Side-chain replacements in a minibinder against Pseudomonas type III pantothenate kinase

The target was type III pantothenate kinase from Pseudomonas.

Target sequence: MAFVGAYHLVKGACLVIDLGTAITSDFVDASGKHLGGFICPGMPLMRNQLRTHTRRIRYDDAEAEKALVRLVPGRATAEAVERGCSLMLRGFAMTQIEIAREYWGDDFAIFVTGGDAVLVADVLPGARIVPDLVFVGLALACPLR

Starting binder sequence: SSEYPKFLQSLSEDELLAYARKEMRRLRELAKKAGDPKAKKQYERRFKNFEVIVEIIQERRAQ

In silico complex, binder last:
Amino acid sequence: MAFVGAYHLVKGACLVIDLGTAITSDFVDASGKHLGGFICPGMPLMRNQLRTHTRRIRYDDAEAEKALVRLVPGRATAEAVERGCSLMLRGFAMTQIEIAREYWGDDFAIFVTGGDAVLVADVLPGARIVPDLVFVGLALACPLR
Amino acid sequence: SSEYPKFLQSLSEDELLAYARKEMRRLRELAKKAGDPKAKKQYERRFKNFEVIVEIIQERRAQ
């Protein structure tokens, strides 16, 4: 649903990436037509599944936060898991840009939302982080004057 | 919640710009005062939304 707001923000094609519990990407052309998208697990789901189904993966939220200070290969379980999952988010985001370029060359806007947007911001140069795309899009959708 | 975006849509662009800037100041102060990290994060999130509104209006005017 986040992509509905993005169409109102720009005249032109856009790529919308939502980094929430699930990760979604949505491709919207210049006419406002939704061309499709992708869905995969986000950080909360990946983290929870590893902690739930792998008995050797145990660490708390403080360890997780400390692990994400940098993305070098981990030497502890928390580092390996958190950094690996973060790299999956970053790789996903980078491939979405490649797909958007196949549709539109360089003629598209990128919007990023969701709680984990900060984890991919540096690999999406030019992207606009918008915490609530629906709200912002609706506020700007009917500029009557 | 559904009436809040309609209120904003009723504003002229200059009025929306002024409203957004006023909300950004208010939300920045609330974030500074917030003791609860969840509340602080929520104020910062709302601040960012209005910041984007201001940025988009400014970009439209620059074209």

All structures and effects on binding were computational predictions, and none was measured.

(1) The binder replacement E13Y ranked lower than the starting design. E13, in helix 2, had no consistent contact with the target, yet with tyrosine there the binder could not be placed reliably. The starting contacts did not explain the loss, and the starting design remained the current lead.

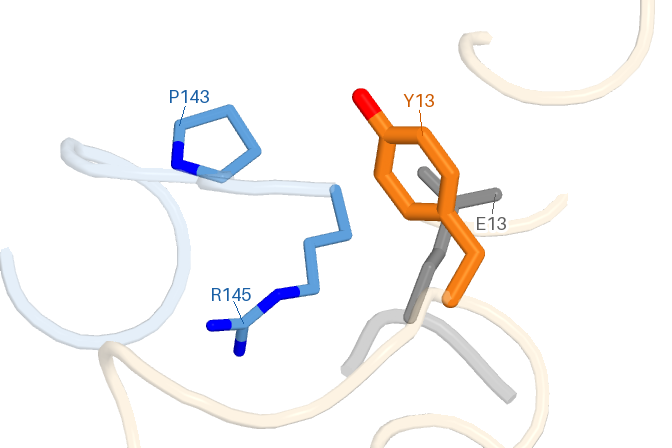
E13Y overlaid on the earlier pose near target P143 and R145, with the old side chain gray, the new one orange and target residues blue, as in all close-ups. Here and below, any dashes link polar atoms that lie close in one sampled model; the text counts only contacts that most of the models share.

(2) K48R, in helix 3, was predicted to be very helpful. The lysine had rested against target I129 and P131. Arginine kept the P131 contact and formed a hydrogen bond to the backbone of I129, while binder V52 gained a contact with target V136. The guanidinium group, a versatile hydrogen-bond donor, probably suited this loop backbone well enough to outweigh the nearby positive charge of target R128. This mutant became the current lead.

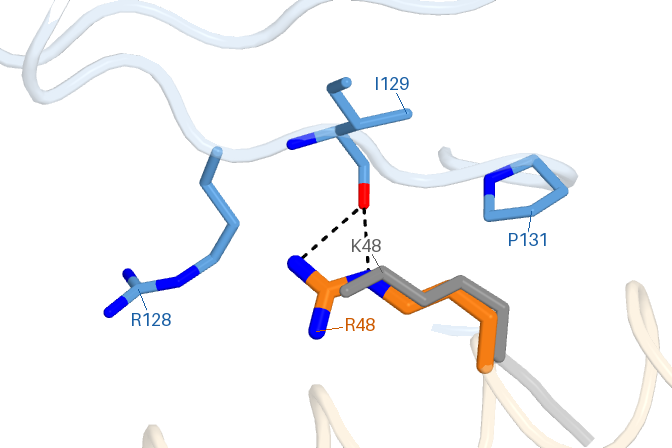
K48R with target R128, I129 and P131.

(3) The double mutant R45K/R48E ranked far lower than the current lead. Both helix 3 arginines had touched target P131, with R48 also bonding to the I129 backbone, and no dependable binding mode remained without them. Glutamate might seem a good partner for target R128, but its side chain cannot donate that hydrogen bond. This may have contributed, although the two replacements were not separated.

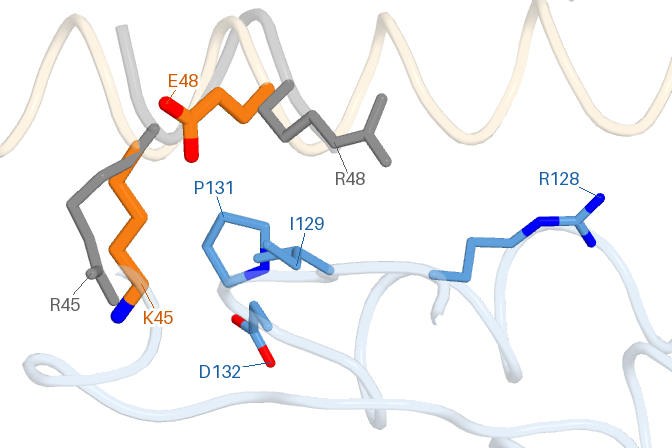
R45K/R48E with target R128, I129, P131 and D132.

(4) Q58E was predicted to be harmless, leaving the rank about the same. Neither glutamine nor glutamate at this helix 3 position engaged the target steadily, which probably explained why the added charge mattered little. Binder I53 lost its contact with target L140 at no evident cost. The replacement was not carried forward.

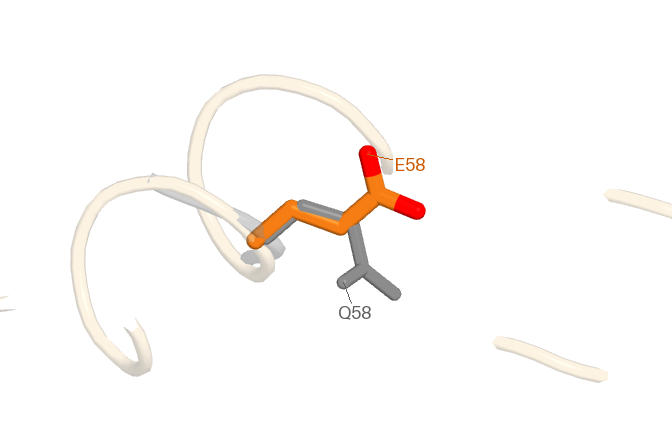
Q58E, with no target residue near enough to be drawn.

(5) With L16I in helix 2, the binder ranked far lower. Leucine had lain against target R145, whereas the mutant had no convincing position on the target. Isoleucine is the same size but branches next to the backbone, so it may have fitted the helix or its surroundings less well.

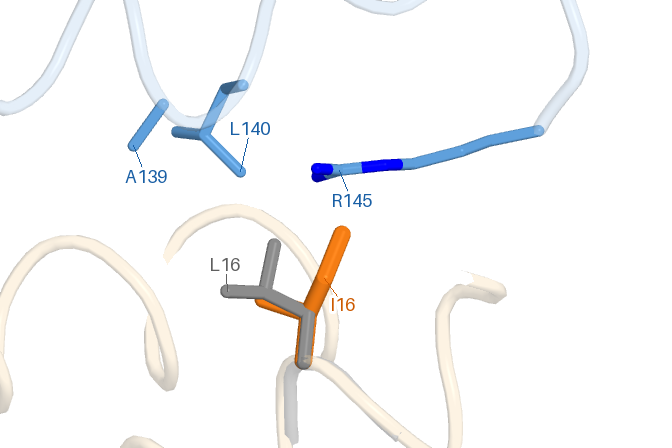
L16I overlaid on the earlier pose, with target A139, L140 and R145.

(6) L16F, at the same position, was predicted to be very harmful. An aromatic ring in place of the leucine that touched target R145 also left the complex uncertain. Together with L16I, this suggested that hydrophobicity alone was insufficient here and that side-chain shape mattered. The current lead still carried only K48R.

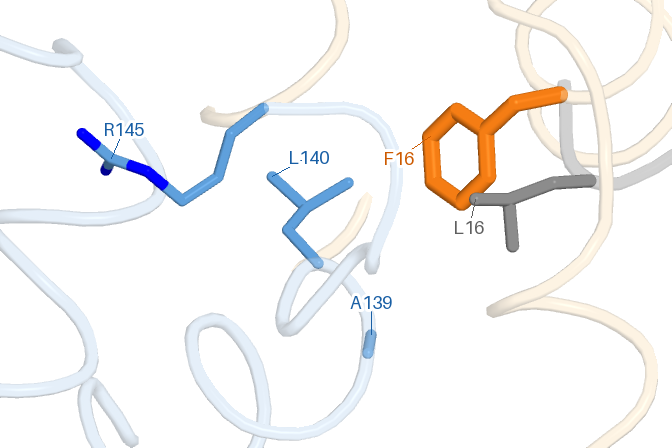
L16F with target A139, L140 and R145.

(7) The helix 3 replacement F50T ranked far lower than the current lead. Binder F50 had packed against F135 on a target helix, and the threonine mutant could not be docked with confidence. A small polar side chain probably could not cover the target's aromatic ring as phenylalanine had.

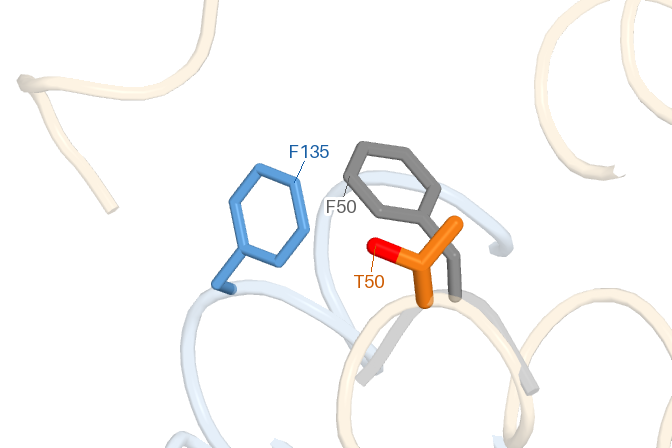
F50T overlaid on the earlier pose, with target F135.

(8) N49T, one residue away, was predicted to be strongly harmful. Binder N49 had nestled among target P131, D132, F135 and V136 and formed a hydrogen bond to the D132 backbone. No reliable interface was obtained with threonine. Although also polar, it is shorter and branches earlier, and it may have been unable to reach the backbone while filling the same space.

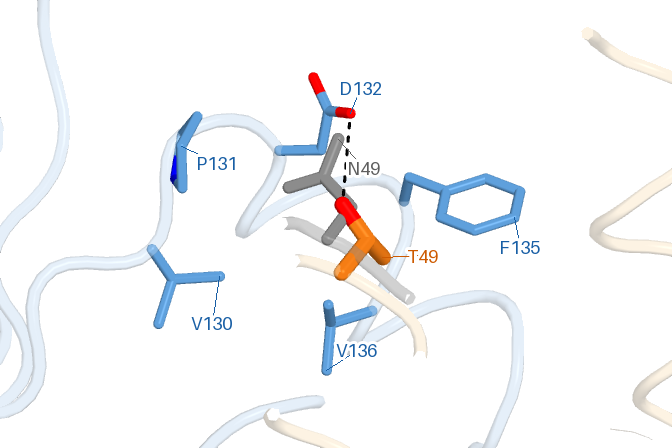
N49T with target V130, P131, D132, F135 and V136.

(9) P5M, in helix 1, ranked higher. Proline had touched only target L138, whereas methionine extended across F135, L138 and A139. The long, flexible, nonpolar side chain probably covered this hydrophobic helix face more fully, offsetting the contacts lost between binder V52 and target V136 and between binder I56 and target R128. P5M joined K48R in the current lead.

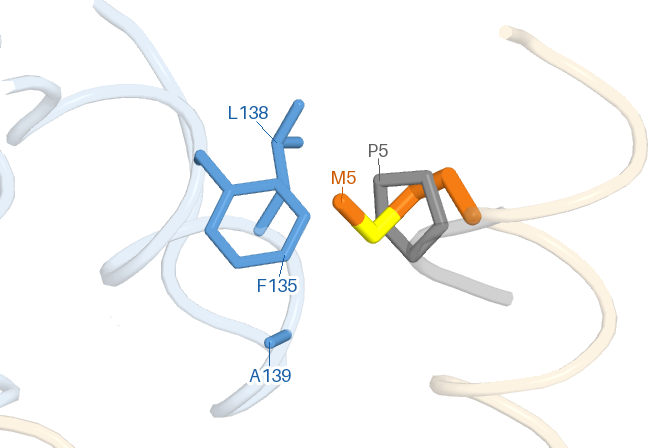
P5M with target F135, L138 and A139.

(10) The helix 2 pair L16M/Y19H was predicted to be helpful. In the current lead, L16 had only grazed target A139 and L140, while methionine settled against A139. Neither tyrosine nor histidine at position 19 made a lasting target contact, and binder I56 regained its contact with target R128. Unbranched methionine may have adapted to a space that isoleucine and phenylalanine did not suit, but the gain could not be assigned to either replacement alone. Both were carried forward.

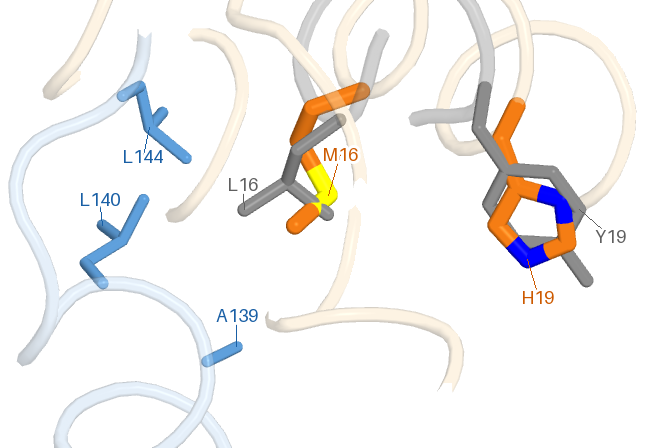
L16M/Y19H with target A139, L140 and L144.

(11) N49F ranked far lower than the new current lead. Asparagine had retained its hydrogen bond to the target D132 backbone and its packing with P131, D132, F135 and V136, but phenylalanine gave no well-defined complex. The ring is bulky and cannot form that bond. Since threonine had also fared poorly, the site appeared to favor both the shape and the polarity of asparagine.

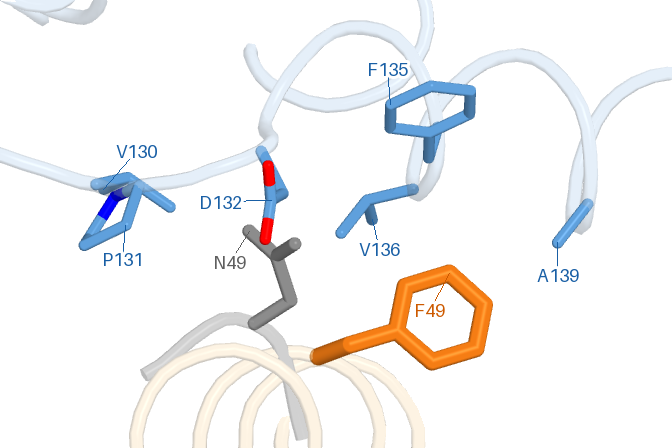
N49F with target V130, P131, D132, F135, V136 and A139.

(12) Combining M5P with V52Y was predicted to be very harmful. M5 had covered target F135, L138 and A139, and V52, in helix 3, had sat against target R128 and V130. The placement of the double mutant was uncertain. Proline undid an earlier gain but had allowed a defined interface in previous leads, so crowding by the large tyrosine may have added to the loss. V52Y was not examined alone.

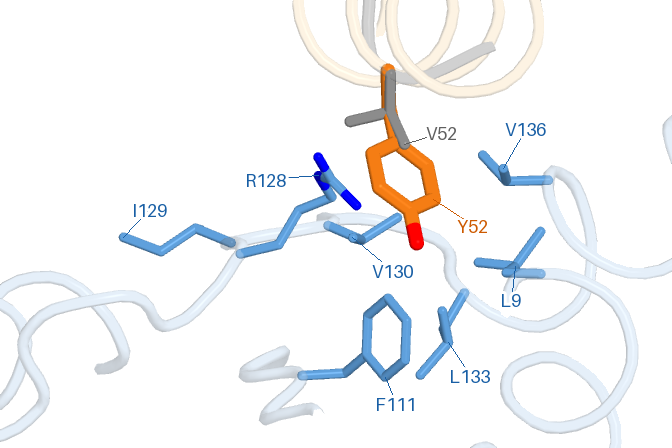
V52Y overlaid on the earlier pose, with target L9, F111, R128, I129, V130, L133 and V136.

(13) L11F, in the loop between helices 1 and 2, ranked far lower. Leucine had merely brushed target L144, yet the mutant could not be positioned reliably. So marginal a contact did not account for so large an effect.

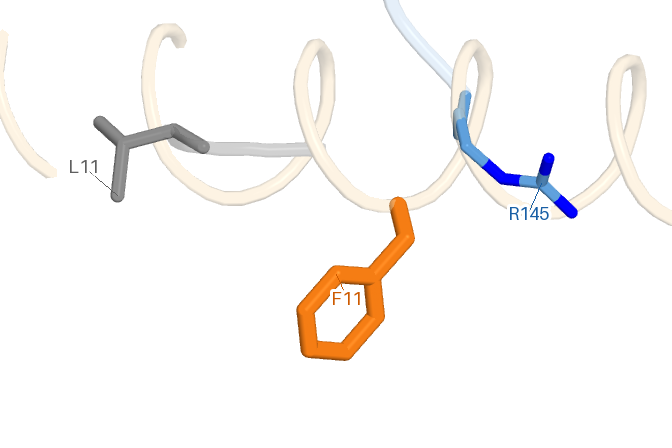
L11F overlaid on the earlier pose, with target R145.

(14) For E13I, the predicted effect was very harmful. Unlike in the starting design, binder E13 now lay against target L144, and its backbone formed a hydrogen bond with that of target R145. Isoleucine touched target C142 and L144, but the hydrogen bond was absent and the binder adopted a different pose. Because that bond involved only main-chain atoms, the side chain probably acted indirectly, by changing how this part of helix 2 met the target.

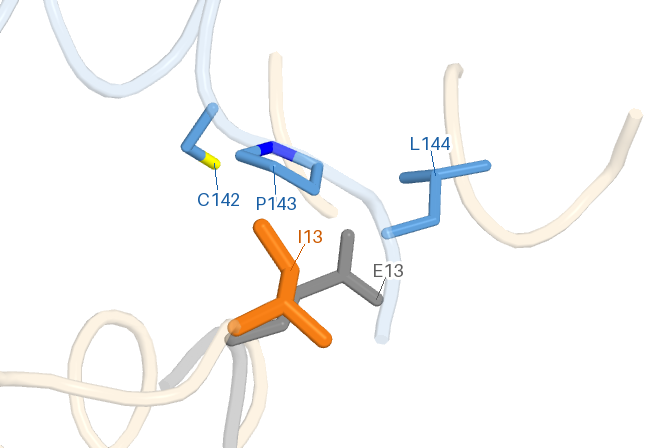
E13I, with the old binder overlaid on the new pose beside target C142, P143 and L144.

(15) The helix 3 mutant R48E/I56Y ranked far lower. R48 had bonded to the target I129 backbone and touched P131, while I56 had packed against target R128 and L140. No trustworthy arrangement emerged once both were replaced. Both mutants containing R48E had thus done poorly despite removing a like-charge pairing with target R128, although a second replacement in each left the cause open.

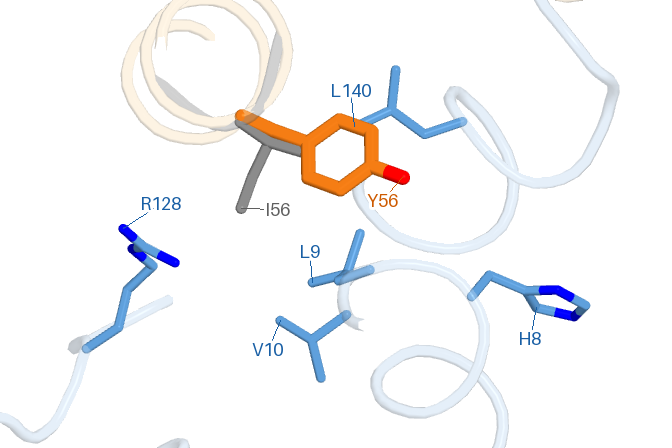
I56Y overlaid on the earlier pose, with target H8, L9, V10, R128 and L140.

(16) I57F, also in helix 3, was predicted to be strongly harmful. Isoleucine had bridged target L140 and L144, whereas phenylalanine kept only L140. Binder E13 also lost target L144 and binder I53 lost target L140, although binder V52 gained target V136. The rigid ring probably disturbed the neighboring aliphatic packing instead of extending it.

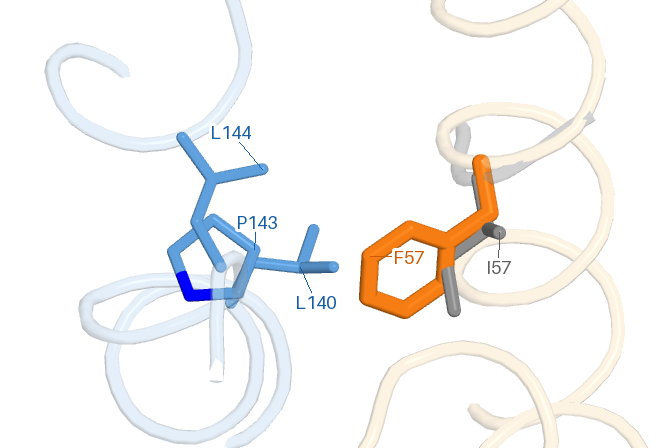
I57F with target L140, P143 and L144.

(17) I53M ranked about level with the current lead. In helix 3, isoleucine had contacted target V136 and L140, and methionine kept both while also reaching F135 and A139. The wider reach brought no predicted benefit, perhaps because the cost of ordering a flexible side chain offset the extra packing. Isoleucine was retained.

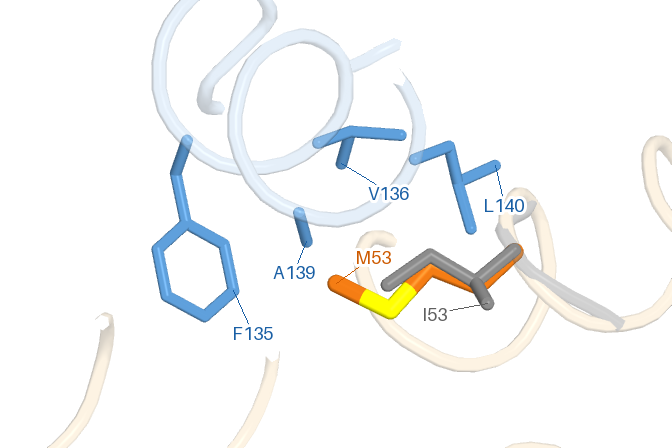
I53M with target F135, V136, A139 and L140.

(18) R60E, near the end of helix 3, was predicted to be harmful. Arginine had formed a hydrogen bond to the backbone of target H8. Glutamate made only a glancing contact with target L9, and binder E13 no longer touched target L144. The shorter acidic side chain presumably lacked the reach and the donor groups for that bond.

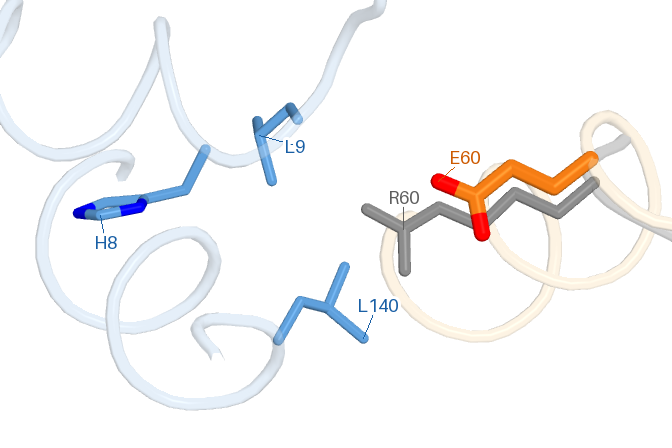
R60E with target H8, L9 and L140.

(19) The mutant I56N ranked far lower. Isoleucine had rested against target R128 and L140, whereas asparagine touched target L9 and L140 and formed a hydrogen bond to the L9 backbone. Elsewhere, binder N49 lost its contact with target P131, and binder R60 lost its bond to target H8. The new polar interaction apparently did not make up for the nonpolar packing and the contacts lost along helix 3.

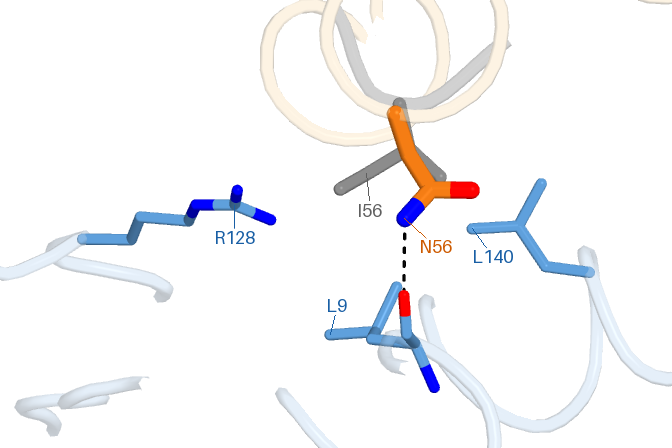
I56N with target L9, R128 and L140.

The best design overall was mutant 10, which carried P5M/L16M/Y19H/K48R. It ranked far higher than the starting design, and its interface was predicted with confidence.

Final binder sequence: SSEYMKFLQSLSEDEMLAHARKEMRRLRELAKKAGDPKAKKQYERRFRNFEVIVEIIQERRAQ

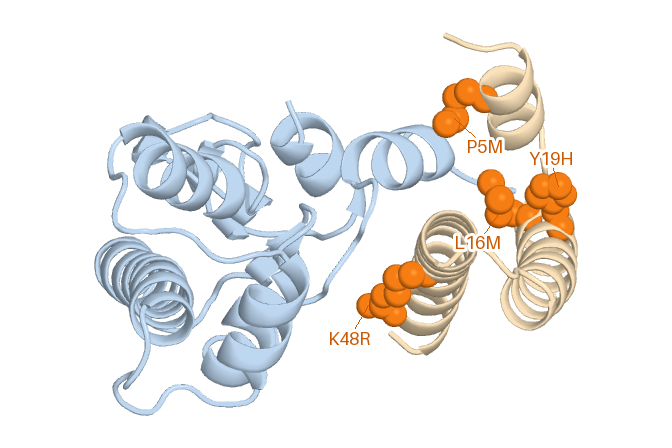
The whole final complex, with the target pale blue, the binder pale orange and the side chains that differ from the start as orange spheres.

Taken together, the predictions favored a binder that covered the nonpolar target helix formed by F135, V136, L138, A139 and L140 with closely fitting side chains. Binder Y4, M5, L8 and F50 surrounded target F135, with methionine preferred over proline at position 5 and phenylalanine over threonine at 50. Binder I53, I56 and I57 met target L140, where medium-sized aliphatic residues were favored, and methionine served about equally well at 53. Binder M16 reached target A139, although its benefit was seen only together with H19.

Around this patch, the predictions favored hydrogen bonds to the target backbone: arginine at binder position 48 to I129, asparagine at 49 to D132, and arginine at 60 to H8. Glutamate was preferred at 13, whose main chain paired with target R145. Binder Q9 bonded to the target L138 backbone, and binder E55 and E59 formed salt bridges with target R128, but these positions were never varied.

The predictions disfavored aromatic replacements at binder positions 11, 13, 16, 49 and 57, isoleucine at 13 or 16, threonine at 49 or 50, asparagine at 56 and glutamate at 60. Lysine at 45, glutamate at 48 and tyrosine at 52 or 56 were also suspect, though seen only in double mutants. Extra bulk or a new hydrogen bond was not favored where it came at the expense of the existing fit.